Client: The target is the endoribonuclease YbeY from Candidatus Harrisonbacteria: MNKVVVRATGGQWSPLIKEIETITHFFLTYFKKENVSIDVILVSTKIMSSINKKTRNIEGPTDVLTFRVEDIDSSLRTYFNLSENKEEKDSYTALGEIYLAPQYIRKNKGEVRYLLIHGLLHILGYDHVEKDDRMRMEYEEKILCDVLHITRAF

The starting minibinder is: MLSPEQRRIVEEMARENDRLREQVRRRRAAGEVKSSEDLTEDEQLALLSPPLFEAMVRNAIRQHQ

This is the structural model for those sequences.
């Protein structure tokens, strides 16, 4: 049993929430995950620009950002507990968070559901820096998009 | 291990994050916030999550090296 929390910082994206929950639950089951949690947050283009600047020092928005719990520096852990929801810690292993900017994605002719799959693979530790890693990630993306009937732009 | 300067930066950012969260609570109680659009950008970011906050702290530490 897994926990998926999907939030939107603007009401116009509420119709995507249920679909994203369904896709994310399917994804976790596909990779045989149990007792884990993932947060997916839909943000405005403006808020995504702020996140991109404050976390990577890059100007402007992007389509998706992922933050893995596994990547949290142990020397910083004591400072995080002040903001953490302690009630959820005992029931689920948190994997991380995915921030999506749906307006920016659609403006650039992208597909939000594909970028969700892309972000979820990053949460599990897939990357596309080396050729072999890229091939493995693209293989999983193709299978998942085929099964979920997600058409990506070429 | 955090250096003394890095620890100061982290502590300052944590205190500011807590201040912003409390400010939002007070503004909501006073009826000043009807939607997220009534919040400043910094207020909206402060309501987000620990993994995001850690990434912001890590970036700030890098900028001071």
């Amino acid at each position: 049993m897994n926990k998926v929390v999907v939030r939107a910082t603007g009401g116009q994206w509420s119709p995507l929430i249920k679909e994203i929950e369904t896709i994310t639950h399917f994804f976790l089951t596909y990779f045989k995950k149990e007792n884990v949690s993932i947060d997916v947050i839909l943000v405005s283009t403006k808020i995504m620009s702020s996140i991109n600047k404050k976390t990577r020092n890059i100007e402007g928005p992007t389509d998706v950002l992922t933050f893995r719990v596994e990547d949290i520096d142990s020397s910083l852990r004591t400072y995080f507990n002040l903001s953490e929801n302690k009630e959820e810690k005992d029931s689920y292993t948190a994997l991380g968070e995915i921030y999506l900017a749906p307006q920016y994605i659609r403006k650039n002719k992208g597909e939000v559901r594909y970028l969700l799959i892309h972000g979820l693979l990053h949460i599990l530790g897939y990357d596309h820096v080396e050729k072999d890693d890229r091939m493995r990630m693209e293989y999983e993306e193709k299978i998942l998009c085929d099964v979920l009937h997600i058409t990506r732009a070429f | 291990m955090l250096s003394p300067e890095q620890r100061r930066i982290v502590e300052e950012m944590a205190r500011e994050n807590d201040r912003l969260r409390e400010q939002v609570r007070r503004r909501r109680a006073a009826g000043e916030v009807k939607s997220s659009e009534d919040l400043t950008e910094d207020e909206q970011l402060a309501l987000l999550s620990p993994p995001l906050f850690e990434a912001m702290v890590r970036n700030a530490i890098r900028q001071h090296q």

Where does it sit?

Consultant: Across target helices bearing Ile47, Ile51, Lys54, Leu76 and Phe80, and strands bearing Phe67, Glu97 and Tyr99. All structures and binding outcomes here are computed, not measured. Each mutant is compared with the parent, the best design so far. Swaps are in the binder; their contact partners belong to the target.

Client: Glu41 meets Ile47 and Ser50, Gln44 meets Ile47, and Glu54 meets Ile72, Leu76 and Phe80. How do Glu41Asp, Gln44Glu and Glu54Ile together change binding?

Consultant: Predicted binding holds level, so the parent stays. Asp41 adds a salt bridge to Lys46, Glu44 hydrogen-bonds to Thr9, and Ile54 also reaches Leu82, without net benefit.

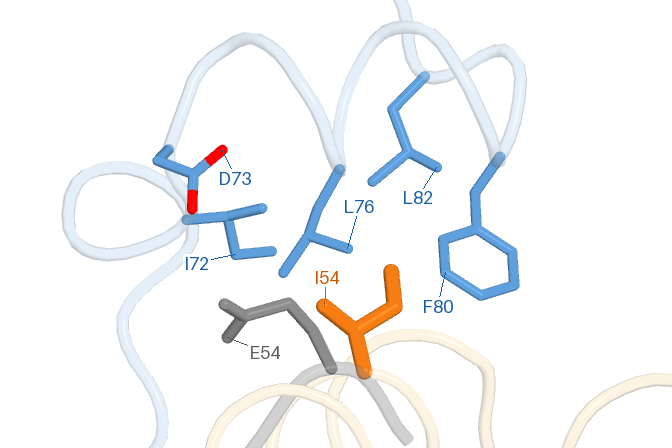
Glu54Ile near Ile72, Leu76, Phe80 and Leu82, with the old side chain gray, the new orange and target residues blue. In every panel, a dashed line is a polar contact in that particular model; the text counts only contacts that most of the models share.

Client: Val10, in the first helix, touches Leu76 and Tyr79; Glu41 hydrogen-bonds to Ser50. Does Val10Tyr with Glu41Gln reduce affinity?

Consultant: Yes, predicted affinity falls. Gln41 keeps the old contacts, while Tyr10 trades Leu76 for Phe80. The ring may be too bulky, though neither swap is isolated.

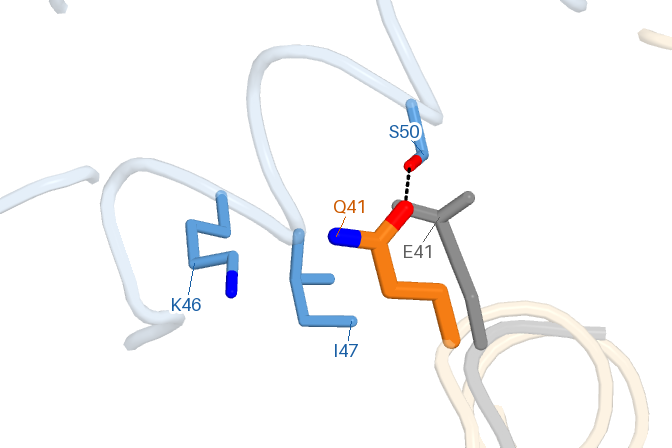
Glu41Gln beside Lys46, Ile47 and Ser50.

Client: Glu41 lies against Ile47, Pro50 grazes Phe80, and Leu52 rests on Ile51, Phe67 and Tyr99. With Glu41Leu, Pro50Lys and Leu52Lys, is the complex more or less stable?

Consultant: Far less stable in the prediction, with no reliable placement. Putting lysine into Leu52's hydrophobic patch is one plausible cause.

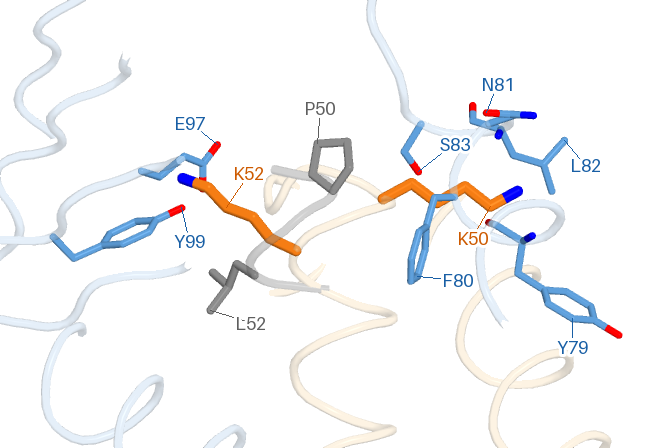
Leu52Lys and Pro50Lys laid onto the parent's pose, near Phe80, Glu97 and Tyr99.

Client: Leu2 touches Leu76 and Tyr79, Gln44 touches Ile47, and Glu54 lies by Leu76 and Phe80. True or false: Leu2Lys, Gln44Arg and Glu54Lys weaken binding.

Consultant: True, predicted binding is much weaker, and the pose is uncertain. Three positive charges beside largely nonpolar surfaces may be too costly.

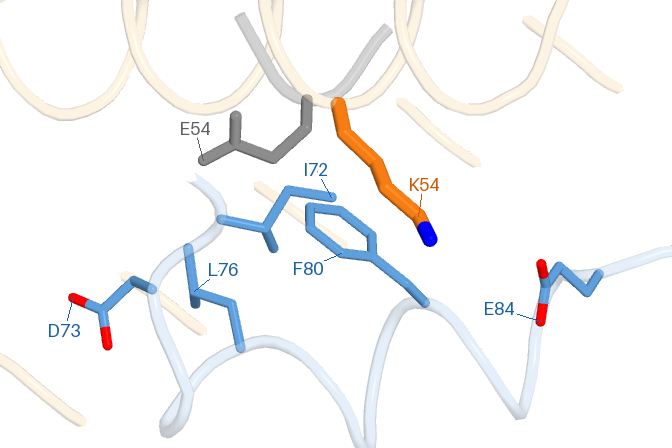
Glu54Lys near Ile72, Leu76, Phe80 and Glu84.

Client: Ala14 has no steady contact; Glu41, in the second helix, meets Ile47 and Ser50. Ala14Gln with Glu41Val would impair recognition. True?

Consultant: Not true; predicted recognition improves, making this the parent. Gln14 reaches Phe80, and Val41 contacts Lys46 and Ile47. Nonpolar contact may outweigh the lost Ser50 hydrogen bond, but either swap could be responsible.

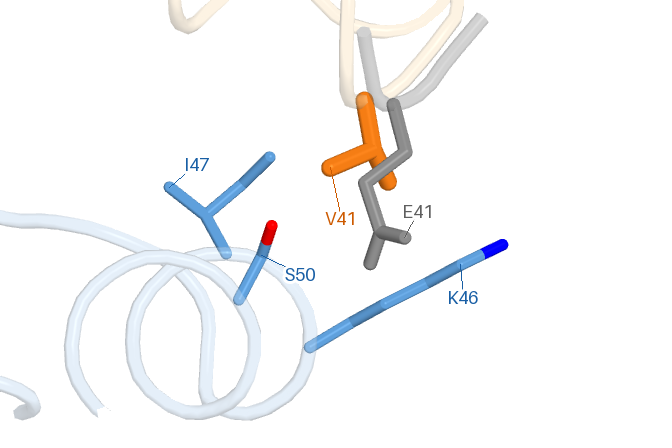
Glu41Val beside Lys46, Ile47 and Ser50.

Client: Glu54 now touches Ile72, Leu76 and Asp73's backbone; Arg58 skims that stretch. What do Glu54Ser and Arg58Tyr do?

Consultant: They erode predicted binding. Ser54 meets only Phe80, and Tyr58 hardly reaches Leu76, so the patch is probably less well covered.

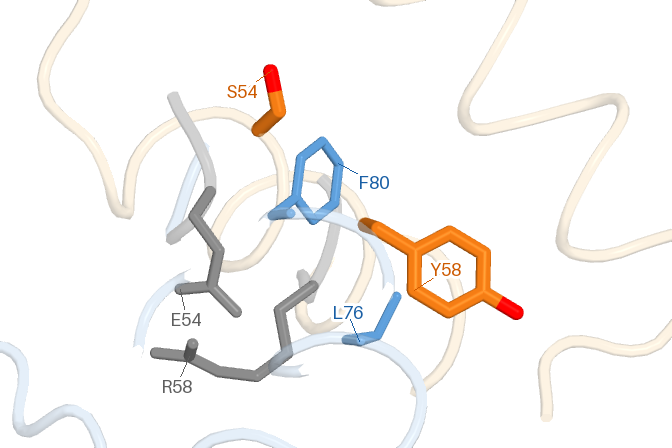
Glu54Ser and Arg58Tyr near Leu76 and Phe80, with the old binder laid onto the new pose.

Client: Leu52, in the third helix, contacts Ile51, Phe67 and Tyr99. Does Leu52Gln reduce affinity?

Consultant: Yes, predicted affinity drops sharply. Glutamine keeps both aromatic neighbors but loses Ile51. A polar amide presumably suits this greasy hollow poorly.

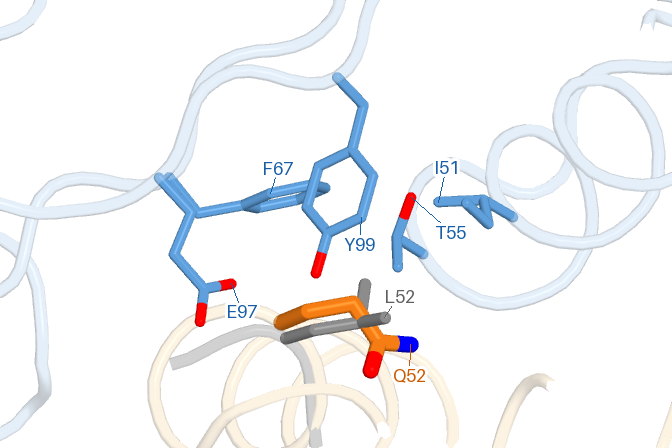
Leu52Gln among Ile51, Phe67 and Tyr99.

Client: Ala55 touches Thr55 and Phe67 of the target. Is the complex more or less stable with Ala55Gln?

Consultant: About equally stable, by prediction, so the parent stands. Gln55 keeps only Phe67. Hydrogen bonds to Arg7 and Asn57 appear elsewhere, perhaps offsetting contacts that Glu54 loses.

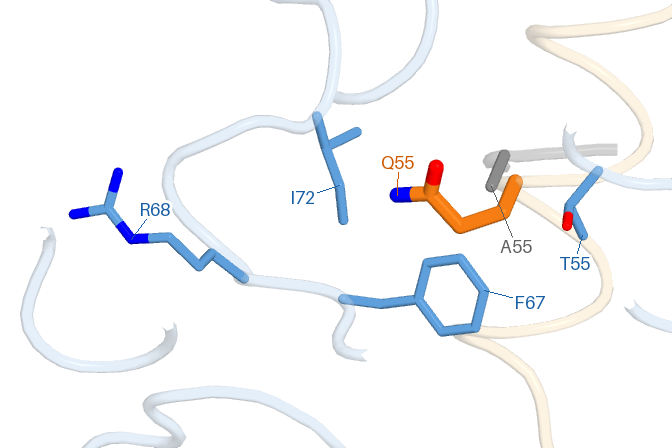
Ala55Gln near Thr55, Phe67 and Ile72.

Client: Gln44 touches Ile47, loop residue Ser49 hydrogen-bonds to Glu97, and Ala55 meets Thr55 and Phe67. True or false: Gln44Tyr, Ser49Ile and Ala55Leu weaken binding.

Consultant: True, predicted binding is far weaker, and no dependable pose emerges. All three add bulk and one removes a hydroxyl, so the cause is unclear.

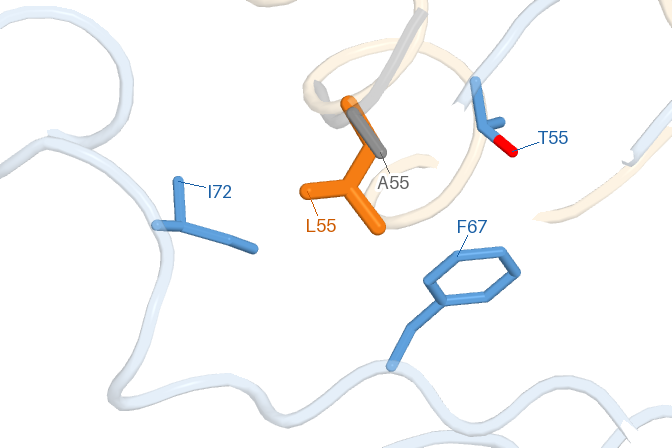
Ala55Leu near Thr55, Phe67 and Ile72.

Client: Ser49 bonds to Glu97, and Glu54 touches Ile72, Asp73 and Leu76. Ser49Asn with Glu54Lys would impair recognition. True?

Consultant: True, severely, in the prediction. Yet Asn49 hydrogen-bonds to Arg7, Asp39 and Glu97, and Lys54 forms a salt bridge with Glu84. These contacts don't explain the loss; extra polar bonds may not repay the cost of shedding water.

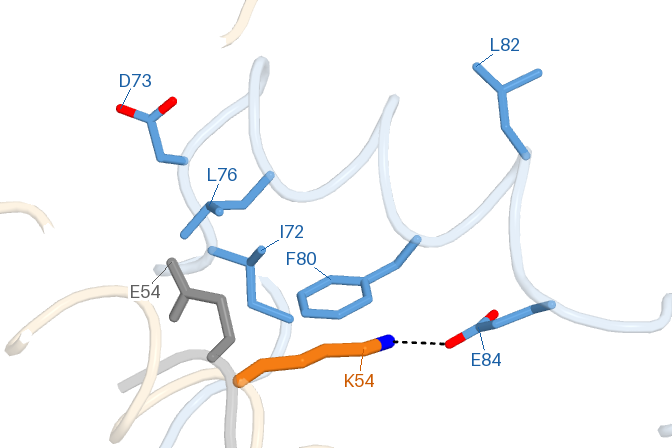
Glu54Lys near Ile72, Phe80 and Glu84.

Client: Gln14 touches Phe80, and Val41 touches Lys46 and Ile47. How do Gln14Leu and Val41Ala affect binding?

Consultant: Predicted binding declines. Leu14 shifts to Tyr79, and Ala41 scarcely reaches Ile47. Either lost contact could matter.

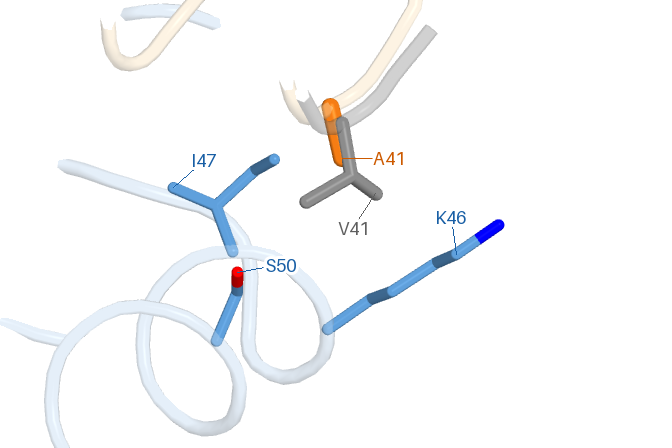
Val41Ala beside Lys46, Ile47 and Ser50.

Client: Leu52 sits among Ile51, Phe67 and Tyr99; Val57 touches Leu76 and Phe80. Do Leu52Tyr and Val57Ala reduce affinity?

Consultant: Yes, modelled affinity decreases. Tyr52 leaves both aromatics for Thr55, Ala57 loses Leu76, and the binder's Asp42 loses its salt bridge to Lys54. Tyrosine may be too large, alanine too small.

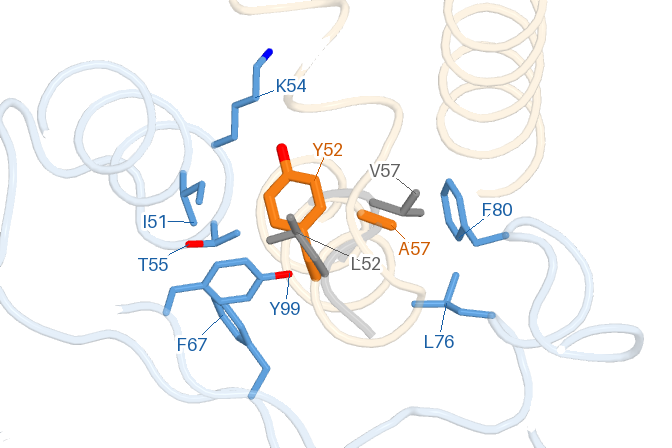
Leu52Tyr and Val57Ala with Ile51, Thr55, Phe67, Leu76 and Phe80.

Client: Ser49 hydrogen-bonds to Glu97. Is the complex more or less stable with Ser49Ile alone?

Consultant: Much less stable, as computed. Isoleucine presses against Asp39 and Glu97, probably shielding their charges without offering a hydrogen bond. This swap could account for the earlier triple mutant containing it.

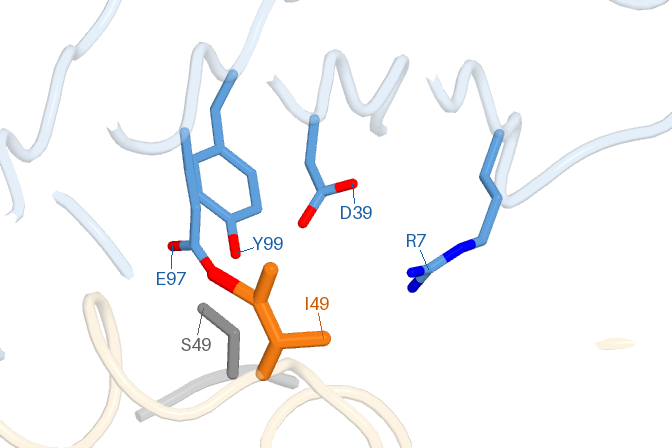
Ser49Ile among Arg7, Asp39, Glu97 and Tyr99.

Client: Pro51, early in the third helix, rests on Glu97. True or false: Pro51Arg weakens binding.

Consultant: False, predicted binding strengthens, and this becomes the parent. Arg51 touches Val69 and forms salt bridges with Asp39 and Glu97. Its positive charge likely complements that acidic pair.

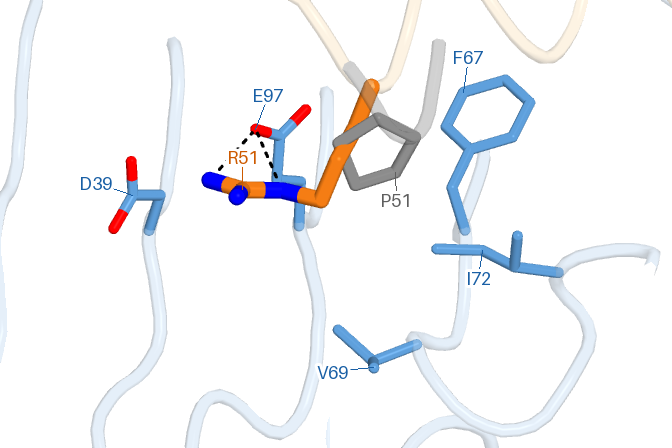
Pro51Arg near Asp39, Val69 and Glu97.

Client: Ala55 still touches Thr55 and Phe67. In this parent, Ala55Gln would impair recognition. True?

Consultant: Not true; predicted recognition improves, and the swap is kept. Gln55 again touches only Phe67, but the binder's Leu48 gains Ile41 and Tyr99. Since the swap was neutral before, its benefit seems to depend on Arg51, perhaps through a shift in seating.

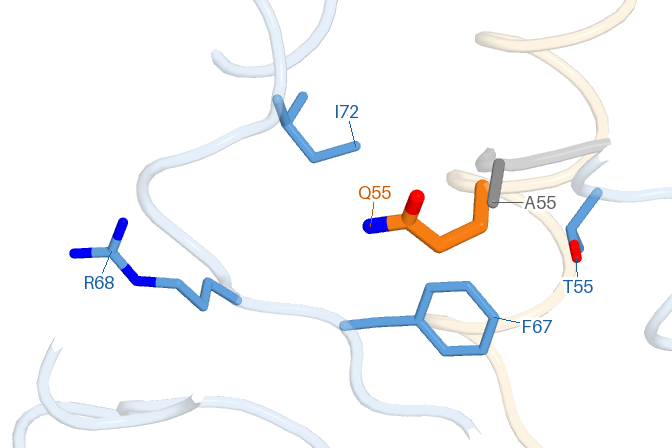
Ala55Gln beside Thr55, Phe67 and Arg68.

Client: Gln44 touches Ile47, while Arg51 lies against Val69 and Glu97. What do Gln44Glu and Arg51Pro do?

Consultant: They lower predicted binding. Glu44 gains a hydrogen bond to Thr9, but Pro51 loses Val69 and has no charge to offer Glu97. That fits arginine's earlier benefit, though Glu44 may contribute.

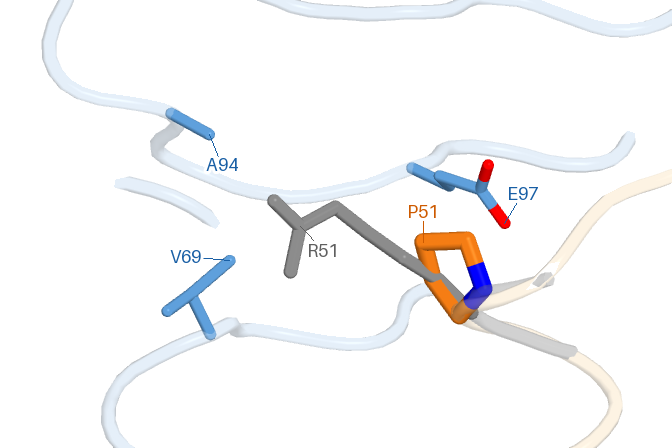
Arg51Pro near Val69, Ala94 and Glu97.

Client: Arg58 now bonds to Asp71's backbone and touches Ile72 and Leu76. Does Arg58Ala reduce affinity?

Consultant: No, predicted affinity is steady, and the parent is unchanged. Alanine only brushes Leu76, suggesting that arginine's contacts add little overall.

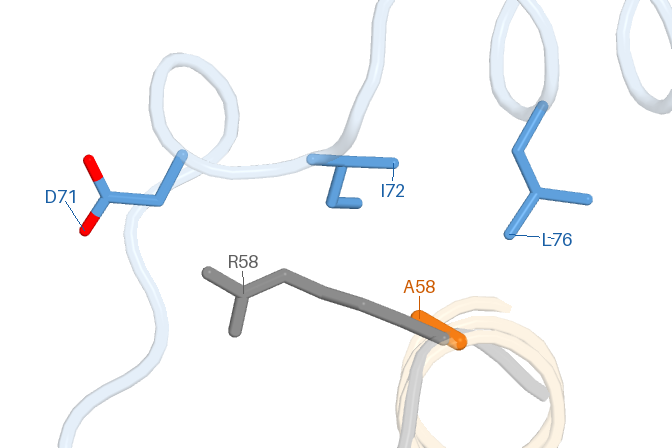
Arg58Ala near Asp71, Ile72 and Leu76.

Client: Ile61, late in the third helix, touches Leu76. Is the complex more or less stable with Ile61Glu?

Consultant: The prediction is far less stable. Glu61 still touches Leu76, but a carboxylate is probably a poor partner for leucine. The binder's Leu48 also loses Ile41 and Tyr99.

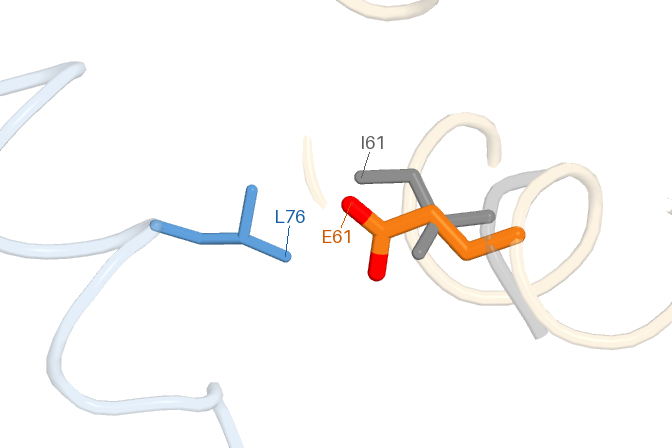
Ile61Glu beside Leu76.

Client: Glu54 touches Phe80; Arg58 meets Asp71, Ile72 and Leu76; Asn59 touches Thr55 and bonds to Asn57 and Lys54's backbone. True or false: Glu54Ile, Arg58Ala and Asn59Glu weaken binding.

Consultant: False, predicted binding is stronger, so all three are kept. Ile54 spans Leu76 and Phe80, Ala58 makes little contact, and Glu59 lies against target Lys54, Thr55 and Arg56. Hydrophobic fit and acid near basic residues may both help, but neither is isolated, and Glu54Ile earlier belonged to a neutral mutant.

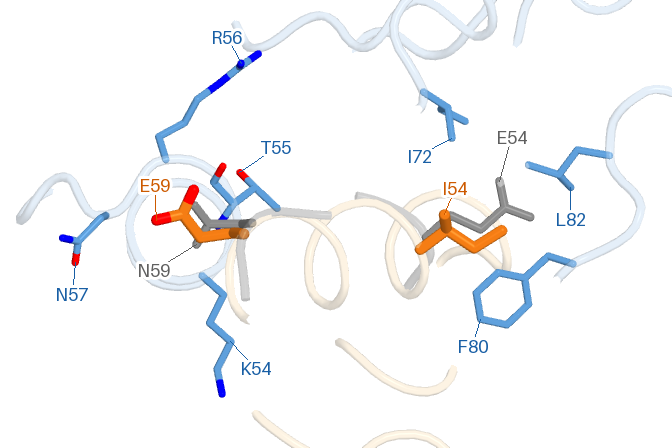
Asn59Glu and Glu54Ile with target Lys54, Thr55, Arg56 and Phe80.

Client: Which design is best overall?

Consultant: That last mutant, predicted to bind far better than the start, with a confidently modelled interface. It carries Ala14Gln, Glu41Val, Pro51Arg, Glu54Ile, Ala55Gln, Arg58Ala and Asn59Glu.

Its sequence is: MLSPEQRRIVEEMQRENDRLREQVRRRRAAGEVKSSEDLTVDEQLALLSPRLFIQMVAEAIRQHQ

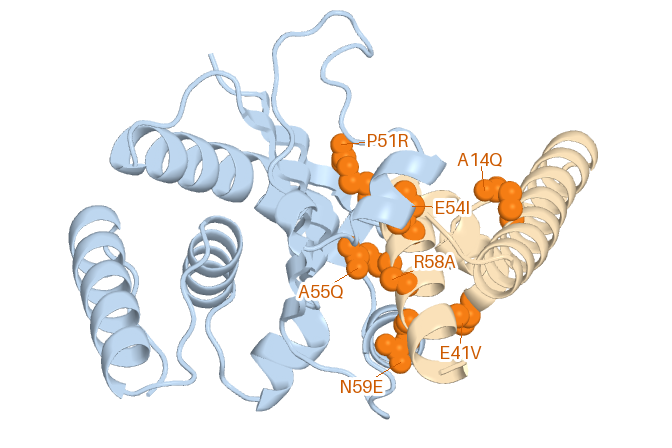
The final complex, target pale blue and binder pale orange, with side chains that differ from the start as orange spheres.

Client: What does this target want from a binder?

Consultant: The predictions favor aliphatic side chains on its hydrophobic patches: Leu52 against Ile51 and Tyr99, and Ile61 against Leu76. Around the target's Glu97, they favor a small hydrogen-bonding Ser49 and a positive Arg51. Gln55 by Phe67 helps with Arg51 present, while Arg58 is dispensable. Gln14, Val41, Ile54 and Glu59 are supported only in combinations.

They argue against glutamine at binder position 52, glutamate at 61 and isoleucine at 49. Less certainly, they disfavor lysine or tyrosine at 52, asparagine at 49 and lysine at 54, even when new polar bonds form.